# Fitting a helical minibinder to a DUF6876 protein

The target is a DUF6876 domain-containing protein from Roseomonas, and the sequence used here may be just one domain of it.

Target sequence: MEWLGVGLQVAFAERLRQDLAGYRDAEPAGRHHHAGVTLQLTEGVMHLANEAGCFWLLDQVCAAQDDPAVRRLTVQIWTLGVSRDRSAALACGDGRGRVLHDRAIAWTDFPLTAVALRVEAGLVALRSER

Its binding site has a largely hydrophobic stretch near the N-terminus, made of Met1, Trp3, Leu4, Gly7, Leu8, Ala11 and Phe12, with Arg15 alongside. A second stretch, Asn50 through Gly53 together with Phe55, offers backbone hydrogen-bonding groups, a negative charge and an aromatic ring.

The binder is an 82-residue helical miniprotein with this starting sequence: SAAEPMYASILRILDFAKEYYKEEIRKGEFKTWEEVEAEVRAVFSNALKKPGLTEENKEIIREREKETLAELKKEFERVAGQ

The two are predicted to dock like this:
């Protein structure tokens, strides 16, 4: 996150990682609507979106539900990986190594180097939320 | 729109920054007030460059900067007086 000095950026990311690790329950707590699709969000995903300002990521997940290859999955595994040059890759897979949907992102200020989301039965959850 | 949630996130990050700099001041990481001021002004300057901010958003960020600098200066002086 280049708009913050290195010390501040590291401190913010560490706090956010600690926060996310504390979310354990995959219960609906909010909703996100984009491109005619509404998905439920867990408390952990709401916290991530609010703290990281990553509603654009949820927009991408919603928009991808129009892809039959994504929509037919019982469980979608979404991964965002951020490179040192602030480019990023967003991918959806079946959790068994198949990538069924991907997008290159030219630039992001997302504060973590990686995050994974699970979508199941219309609920977006963190990896730690079961 | 995506702009309104980004603005809210920026404000949360700026509030975190205030608490971070208070802690750095308490740890003695800064020799002069001018060092703190320079870092804080850089953070706010970069926040104002974020795309999608309305003029009202920017005015609120500018006021937050003044408030943050005032609060941090009080903390710097408090620590220096111990």
């Amino acid at each position: 996150m280049e708009w913050l000095g290195v010390g501040l950026q590291v401190a913010f990311a560490e706090r956010l990682r600690q926060d996310l690790a504390g979310y354990r329950d995959a219960e609906p707590a909010g909703r996100h609507h984009h491109a005619g699709v509404t998905l439920q969000l867990t408390e952990g995903v709401m916290h991530l979106a609010n703290e990281a300002g990553c509603f654009w990521l949820l927009d991408q997940v919603c928009a991808a539900q129009d892809d039959p290859a994504v929509r037919r999955l019982t469980v979608q595994i979404w991964t965002l990986g951020v490179s040192r040059d602030r480019s990023a890759a967003l991918a959806c897979g079946d959790g068994r190594g198949r990538v069924l949907h991907d997008r290159a992102i030219a630039w992001t200020d997302f504060p973590l180097t990686a995050v994974a989301l699970r979508v199941e039965a219309g609920l977006v959850a963190l990896r730690s939320e079961r | 729109s995506a702009a309104e949630p980004m603005y809210a996130s920026i404000l949360r990050i700026l509030d975190f920054a205030k608490e971070y700099y208070k802690e750095e001041i308490r740890k003695g990481e800064f020799k002069t007030w001018e060092e703190v001021e320079a870092e804080v002004r850089a953070v706010f300057s970069n926040a104002l460059k974020k795309p999608g901010l309305t003029e009202e958003n920017k005015e609120i960020i500018r006021e937050r900067e003044k408030e943050t600098l005032a609060e941090l200066k009080k903390e710097f002086e408090r620590v220096a007086g111990q």

All structures and outcomes here are computed predictions rather than measurements.

Helix 1 of the binder lays Ile13, Leu14, Phe16, Ala17 and Tyr20 against the hydrophobic stretch, while Pro5, Ser9 and Arg12 meet the second stretch. The binder's Asn46 and Ala47 in helix 2, and Lys50 in the following loop, gather around the target's Trp3. Each design is made from, and compared with, the parent sequence, meaning the best one so far. Mutations always refer to the binder.

## Around the target's Trp3 and Glu51

The first design carries K50L, and the predicted effect is neutral. The binder's Lys50 lies against the target's Trp3 and forms a salt bridge with Asp109. Leucine gives up that bridge, keeps Trp3 and reaches the target's Trp107. The binder also shifts, gaining contacts through Met6 and Ser9 while Ile13, Leu14 and Ala47 leave Trp3. Gains and losses may cancel, and the parent sequence stands.

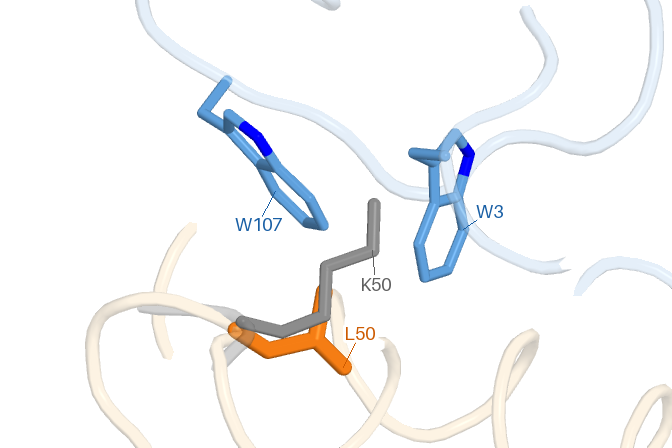
K50L beside the target's Trp3 and Trp107, with the old binder laid onto the new pose; in close-ups the old side chain is gray, the new one orange and target residues blue. Throughout, dashed lines are the polar contacts of just the one model drawn; some don't hold up in repeat predictions, and the text doesn't count them.

S9R + E24Q has a positive predicted effect. The binder's Ser9 hydrogen-bonds to the backbone of the target's Glu51 and Gly53. Arginine bonds to the backbone of Glu51 and Ala52 and also rests against Ala52 and Gly53, although the binder's Arg12 loses some packing. Position 24 has no lasting target contact either way. The long arginine is the likelier cause, but neither mutation is tested alone. Both enter the parent sequence.

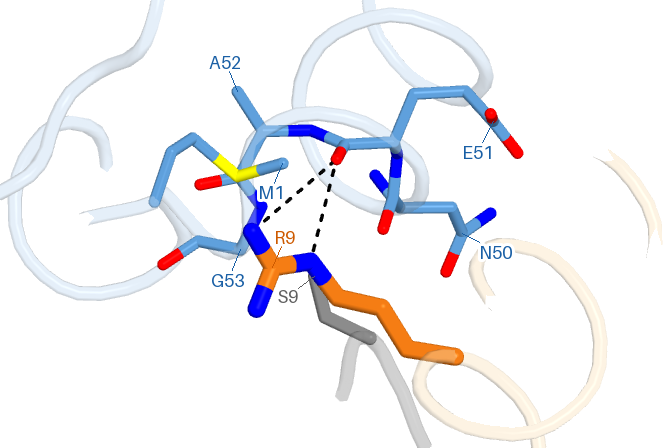
S9R with the target's Met1 and Asn50 through Gly53.

With I10Y, the predicted effect is negligible. The binder's Ile10 in helix 1 makes no consistent contact, and the larger tyrosine only grazes the target's Trp3, apparently too little to matter. Isoleucine stays.

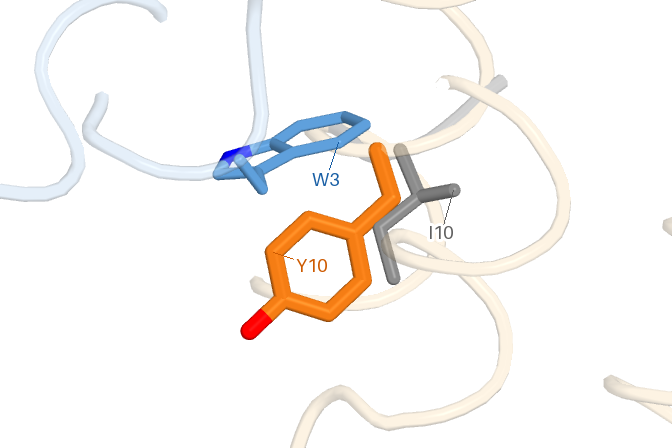
I10Y near the target's Trp3.

## The middle of helix 1

For R12Q + F16L, the predicted effect is strongly negative. Glutamine keeps the hydrogen bond to the backbone of the target's Asn50 but, being uncharged, loses the salt bridge to Glu51. The binder's Phe16 spans the target's Leu8, Ala11, Phe12 and Arg15, whereas leucine reaches only Phe12. The binder's Ile13 and Ala17 each lose a contact too. Either mutation could be responsible, and neither is kept.

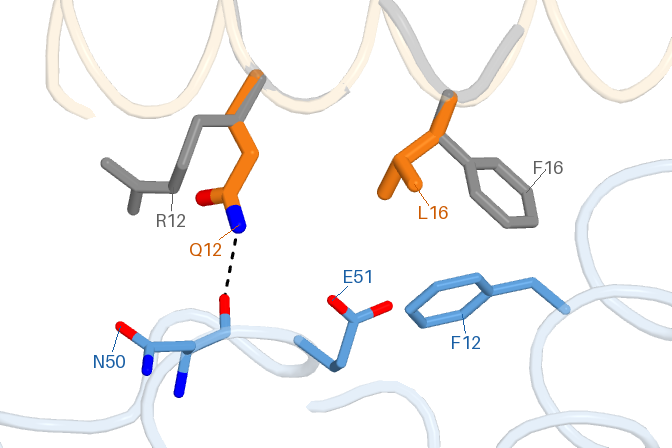
R12Q + F16L with the target's Phe12, Asn50 and Glu51, the old binder laid onto the new pose.

F16W gives a negative predicted effect. Tryptophan touches the same four target residues as phenylalanine, but the surrounding contacts rearrange. The binder's Ala17 leaves the target's Leu8 and Tyr20 leaves Gly7, while Ile10 and Tyr21 pick up contacts. The larger ring may disturb how the helix sits, so Phe16 remains.

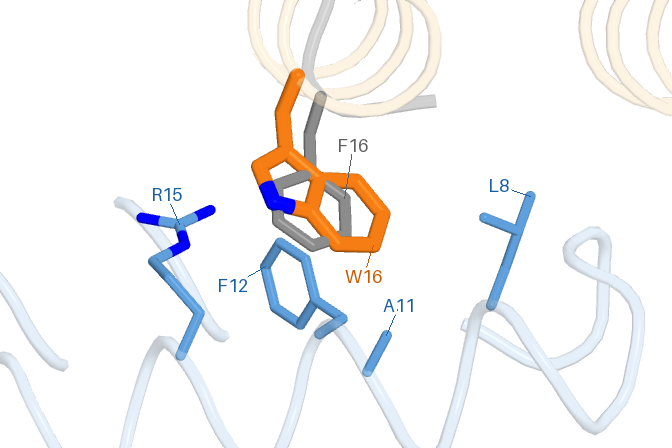
F16W among the target's Leu8, Ala11, Phe12 and Arg15.

## The rim and the outlying positions

The predicted effect of P5R is positive. In the current parent sequence, Pro5 near the start of helix 1 no longer holds a steady contact with the target's Phe55. Arginine does lie against that ring, plausibly because its long chain and flat, charged tip suit an aromatic surface. Arg5 is carried forward.

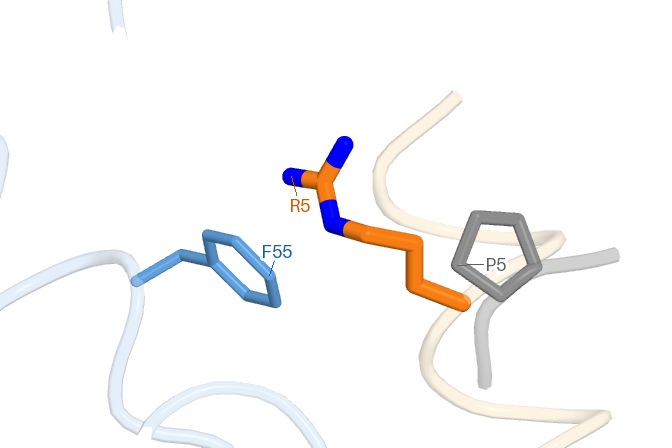
P5R next to the target's Phe55.

Back in the binder's loop, K50V has a negative predicted effect. Lys50 now lacks its salt bridge but still lies along the target's Trp3, which valine scarcely reaches. The short, branched side chain probably covers too little of the ring, and the mutation is dropped.

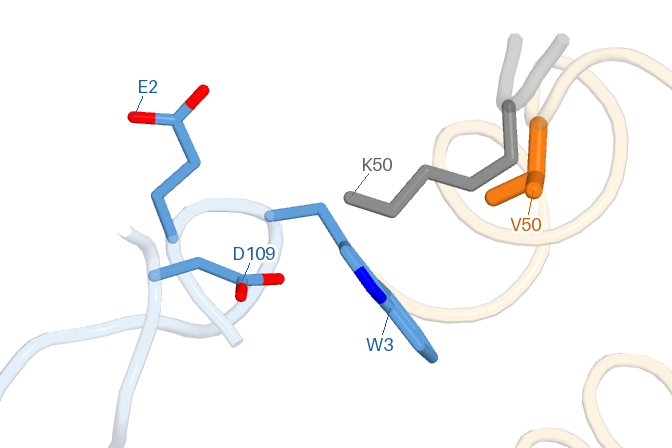
K50V with the target's Glu2, Trp3 and Asp109.

A design with A42E + I60T comes out neutral in its predicted effect. These positions, in binder helices 2 and 3, have no persistent contact with the target before or after becoming more polar. The parent sequence is unchanged.

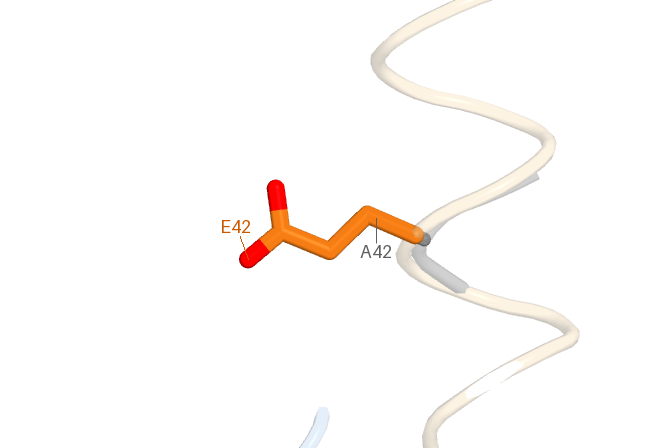
A42E, with no target residue close enough to draw.

On its own, I60T also has no appreciable predicted effect. Neither side chain engages the target, and the result suggests that the preceding pair was not hiding two opposing effects. Ile60 is retained.

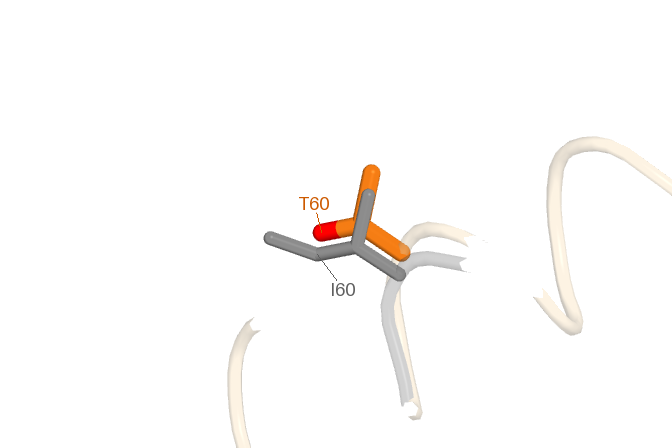
I60T, with no target residue near enough to show.

For E29A, the predicted effect is again neutral. It removes a negative charge from a binder loop that makes no regular target contact at this position, and it is not adopted.

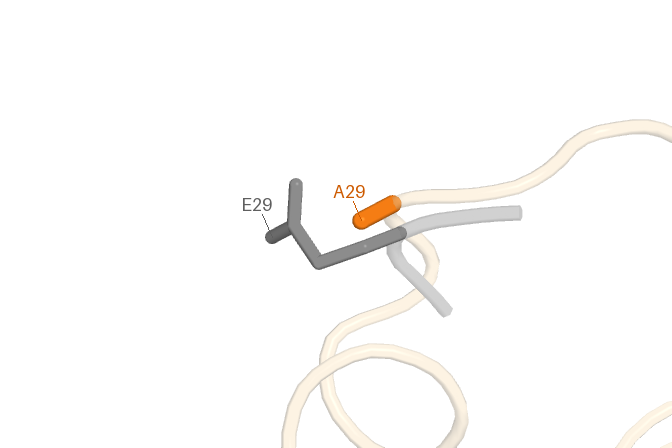
E29A, with no target residue within drawing range.

## The start of helix 1 and the loop at position 50

R5K + R9K produces a strongly negative predicted effect, even though both charges are preserved. The binder's Lys5 still meets the target's Phe55. Lys9 keeps the backbone bond to Ala52 and the contact with Gly53, and gains a salt bridge to Asp109, but loses the bond to Glu51 and the packing on Glu51 and Ala52. The binder's Ile13 also leaves the target's Phe12. Arginine's broad tip, with its several hydrogen-bond donors, may matter more than charge alone, though the two positions cannot be separated here. Both arginines stay.

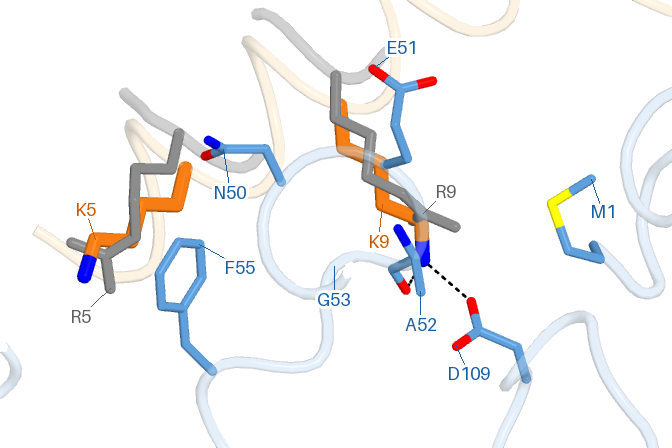
R5K + R9K with target residues including Glu51, Ala52, Gly53, Phe55 and Asp109.

Combining M6E + K50L yields a positive predicted effect. Binder position 6 has no stable target contact as either residue, and Leu50 sits against the target's Trp3 as lysine did. The binder's Arg9 actually loses both backbone hydrogen bonds, so the contacts do not explain the gain. K50L alone was neutral in the starting sequence, but that different background prevents crediting M6E. The pair joins the parent sequence.

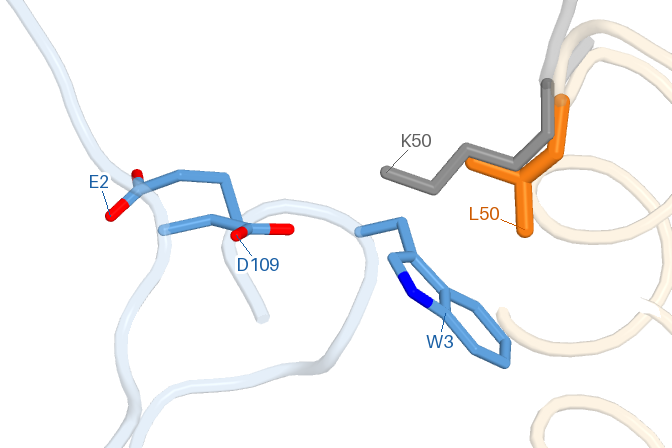
K50L with the target's Glu2, Trp3 and Asp109.

## Along the face from the target's Trp3 to Arg15

The predicted effect is negative for I13L + Y20S. Leucine preserves the binder's contacts with the target's Met1, Trp3, Leu4 and Phe12. Tyr20, however, covers the target's Gly7, Leu8 and Ala11, and serine merely brushes the last two. The binder's Phe16 loses Leu8 as well, while Ile10 and Tyr21 gain contacts. Small target residues leave room for a large ring, so losing tyrosine is the more probable cause, although it is not isolated. The design is set aside.

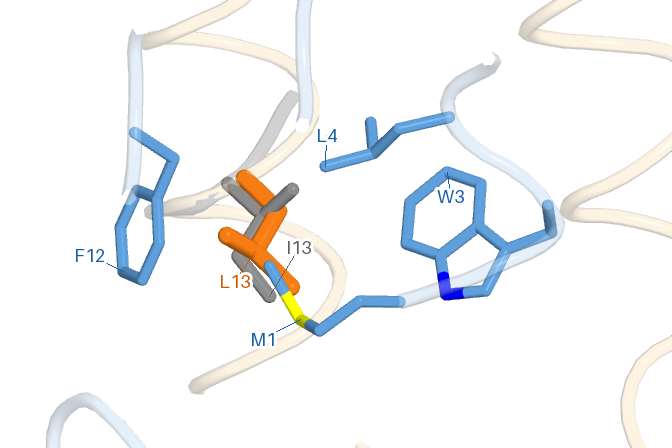
I13L against the target's Met1, Trp3, Leu4 and Phe12.

N46K + L50K has essentially no predicted effect. Both lysines lie against the target's Trp3, but the hydrogen bond from the binder's Asn46 to that residue's backbone disappears. The binder's Tyr21 gains a contact with the target's Leu8. The hydrogen bond seems dispensable in this combination, and the parent sequence keeps Asn46 and Leu50.

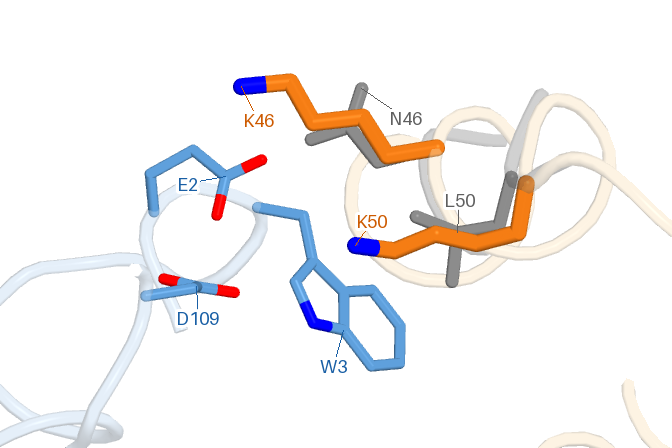
N46K + L50K with the target's Glu2, Trp3 and Asp109.

With I10V + A17G, the predicted effect is neutral. Binder position 10 only skims the target's Trp3 in either form. Removing the methyl group of Ala17 loosens its contact with the target's Leu8, but the binder's Val43 in helix 2 now meets Leu4 and Leu8, which may compensate. Neither mutation is carried forward.

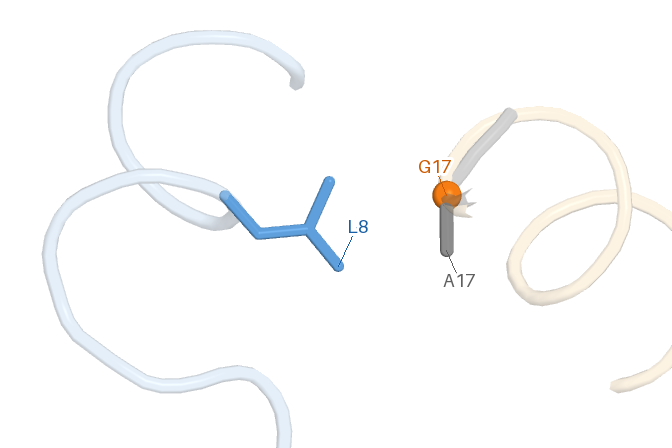
A17G beside the target's Leu8.

R12L + I13F has a large negative predicted effect. Leucine touches the target's Glu51 but can form neither the salt bridge to it nor the hydrogen bond to the backbone of Asn50. Phenylalanine keeps all four partners of the binder's Ile13, though its bulk may strain the fit. The binder's Tyr20 leaves the target's Gly7, and new contacts from Arg9, Ile10 and Tyr21 evidently do not make up the loss. The pair is rejected, with each mutation's share unknown.

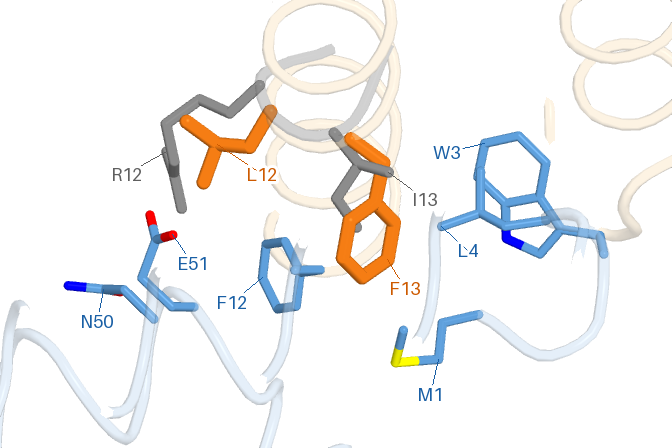
R12L + I13F with the target's Met1, Trp3, Leu4, Phe12, Asn50 and Glu51.

For A17I + L50F, the predicted effect is sharply negative. The enlarged residues keep their target partners, Leu8 and Trp3 respectively, and the binder's Arg9 regains a backbone bond to Glu51. Yet the binder's Phe16 loses Leu8 and Tyr20 loses Gly7. Isoleucine sits between those two aromatic residues and may prop the helix away from the target, although Phe50 could also contribute. The parent sequence stands.

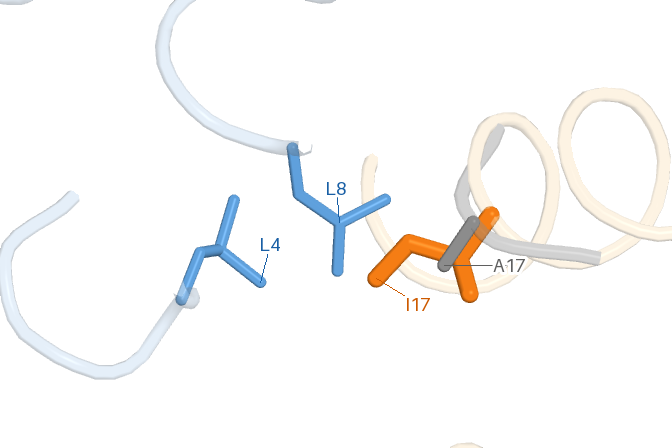
A17I with the target's Leu4 and Leu8.

F16S is strongly negative in its predicted effect. Serine abandons the target's Leu8, Ala11 and Phe12 and only just reaches Arg15, while the binder's Ile13 also loses Phe12. A small polar group presumably leaves this hydrophobic surface uncovered. Phe16 is retained.

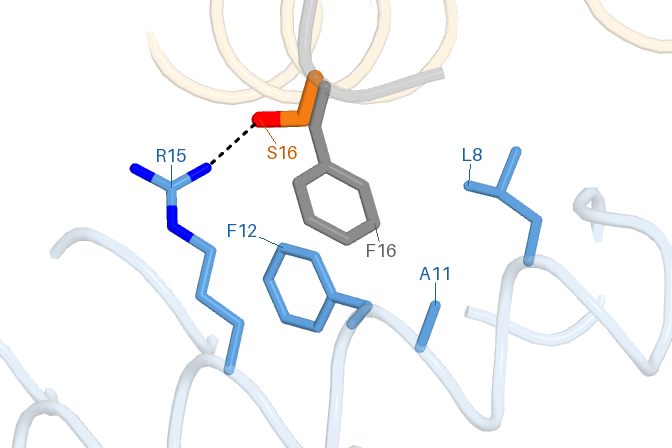
F16S with the target's Leu8, Ala11, Phe12 and Arg15.

## The resulting complex

The best design carries P5R + M6E + S9R + E24Q + K50L. It is predicted to be far better than the starting binder, with a confidently modelled interface.

Its sequence is: SAAEREYARILRILDFAKEYYKEQIRKGEFKTWEEVEAEVRAVFSNALKLPGLTEENKEIIREREKETLAELKKEFERVAGQ

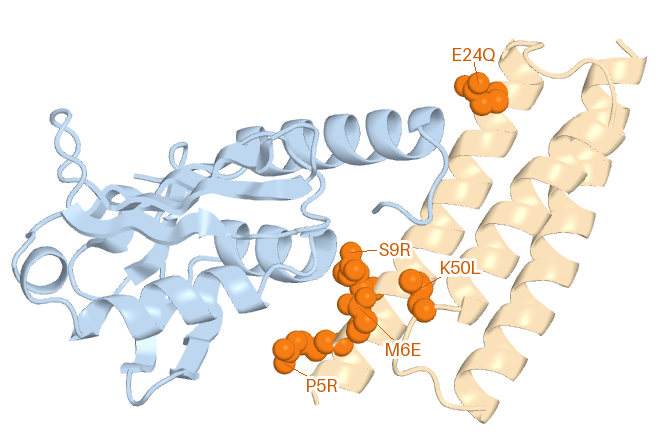
The whole final complex, with the target pale blue, the binder pale orange and side chains that differ from the start as orange spheres.

## What this target wants from a binder

The predictions favor a closely fitted hydrophobic face on binder helix 1. Position 16 has the clearest evidence, with phenylalanine preferred over both the larger tryptophan and the smaller serine. Around it, they favor keeping isoleucine at 13, a small residue at 17 and tyrosine at 20, though these preferences rest on paired mutations.

Toward the target's Asn50–Phe55 stretch, the predictions favor arginine at binder positions 5, 9 and 12. Arg5 lies on Phe55, Arg9 covers Glu51 through Gly53, and Arg12 bonds to the Asn50 backbone and pairs with Glu51. Only Arg5 is supported by a single mutation.

The target's Trp3 is enclosed by the binder's Ile13, Leu14, Asn46, Ala47 and Leu50. At position 50, the predictions favor enough reach to lie along the ring, which leucine and lysine provide and valine does not.

The changes they disfavor are swapping both Arg5 and Arg9 for lysine, resizing Phe16, and combinations that remove the charge at 12, shrink Tyr20 or add bulk at 13 or 17. The mutations tried at binder positions 10, 29, 42 and 60 make little predicted difference.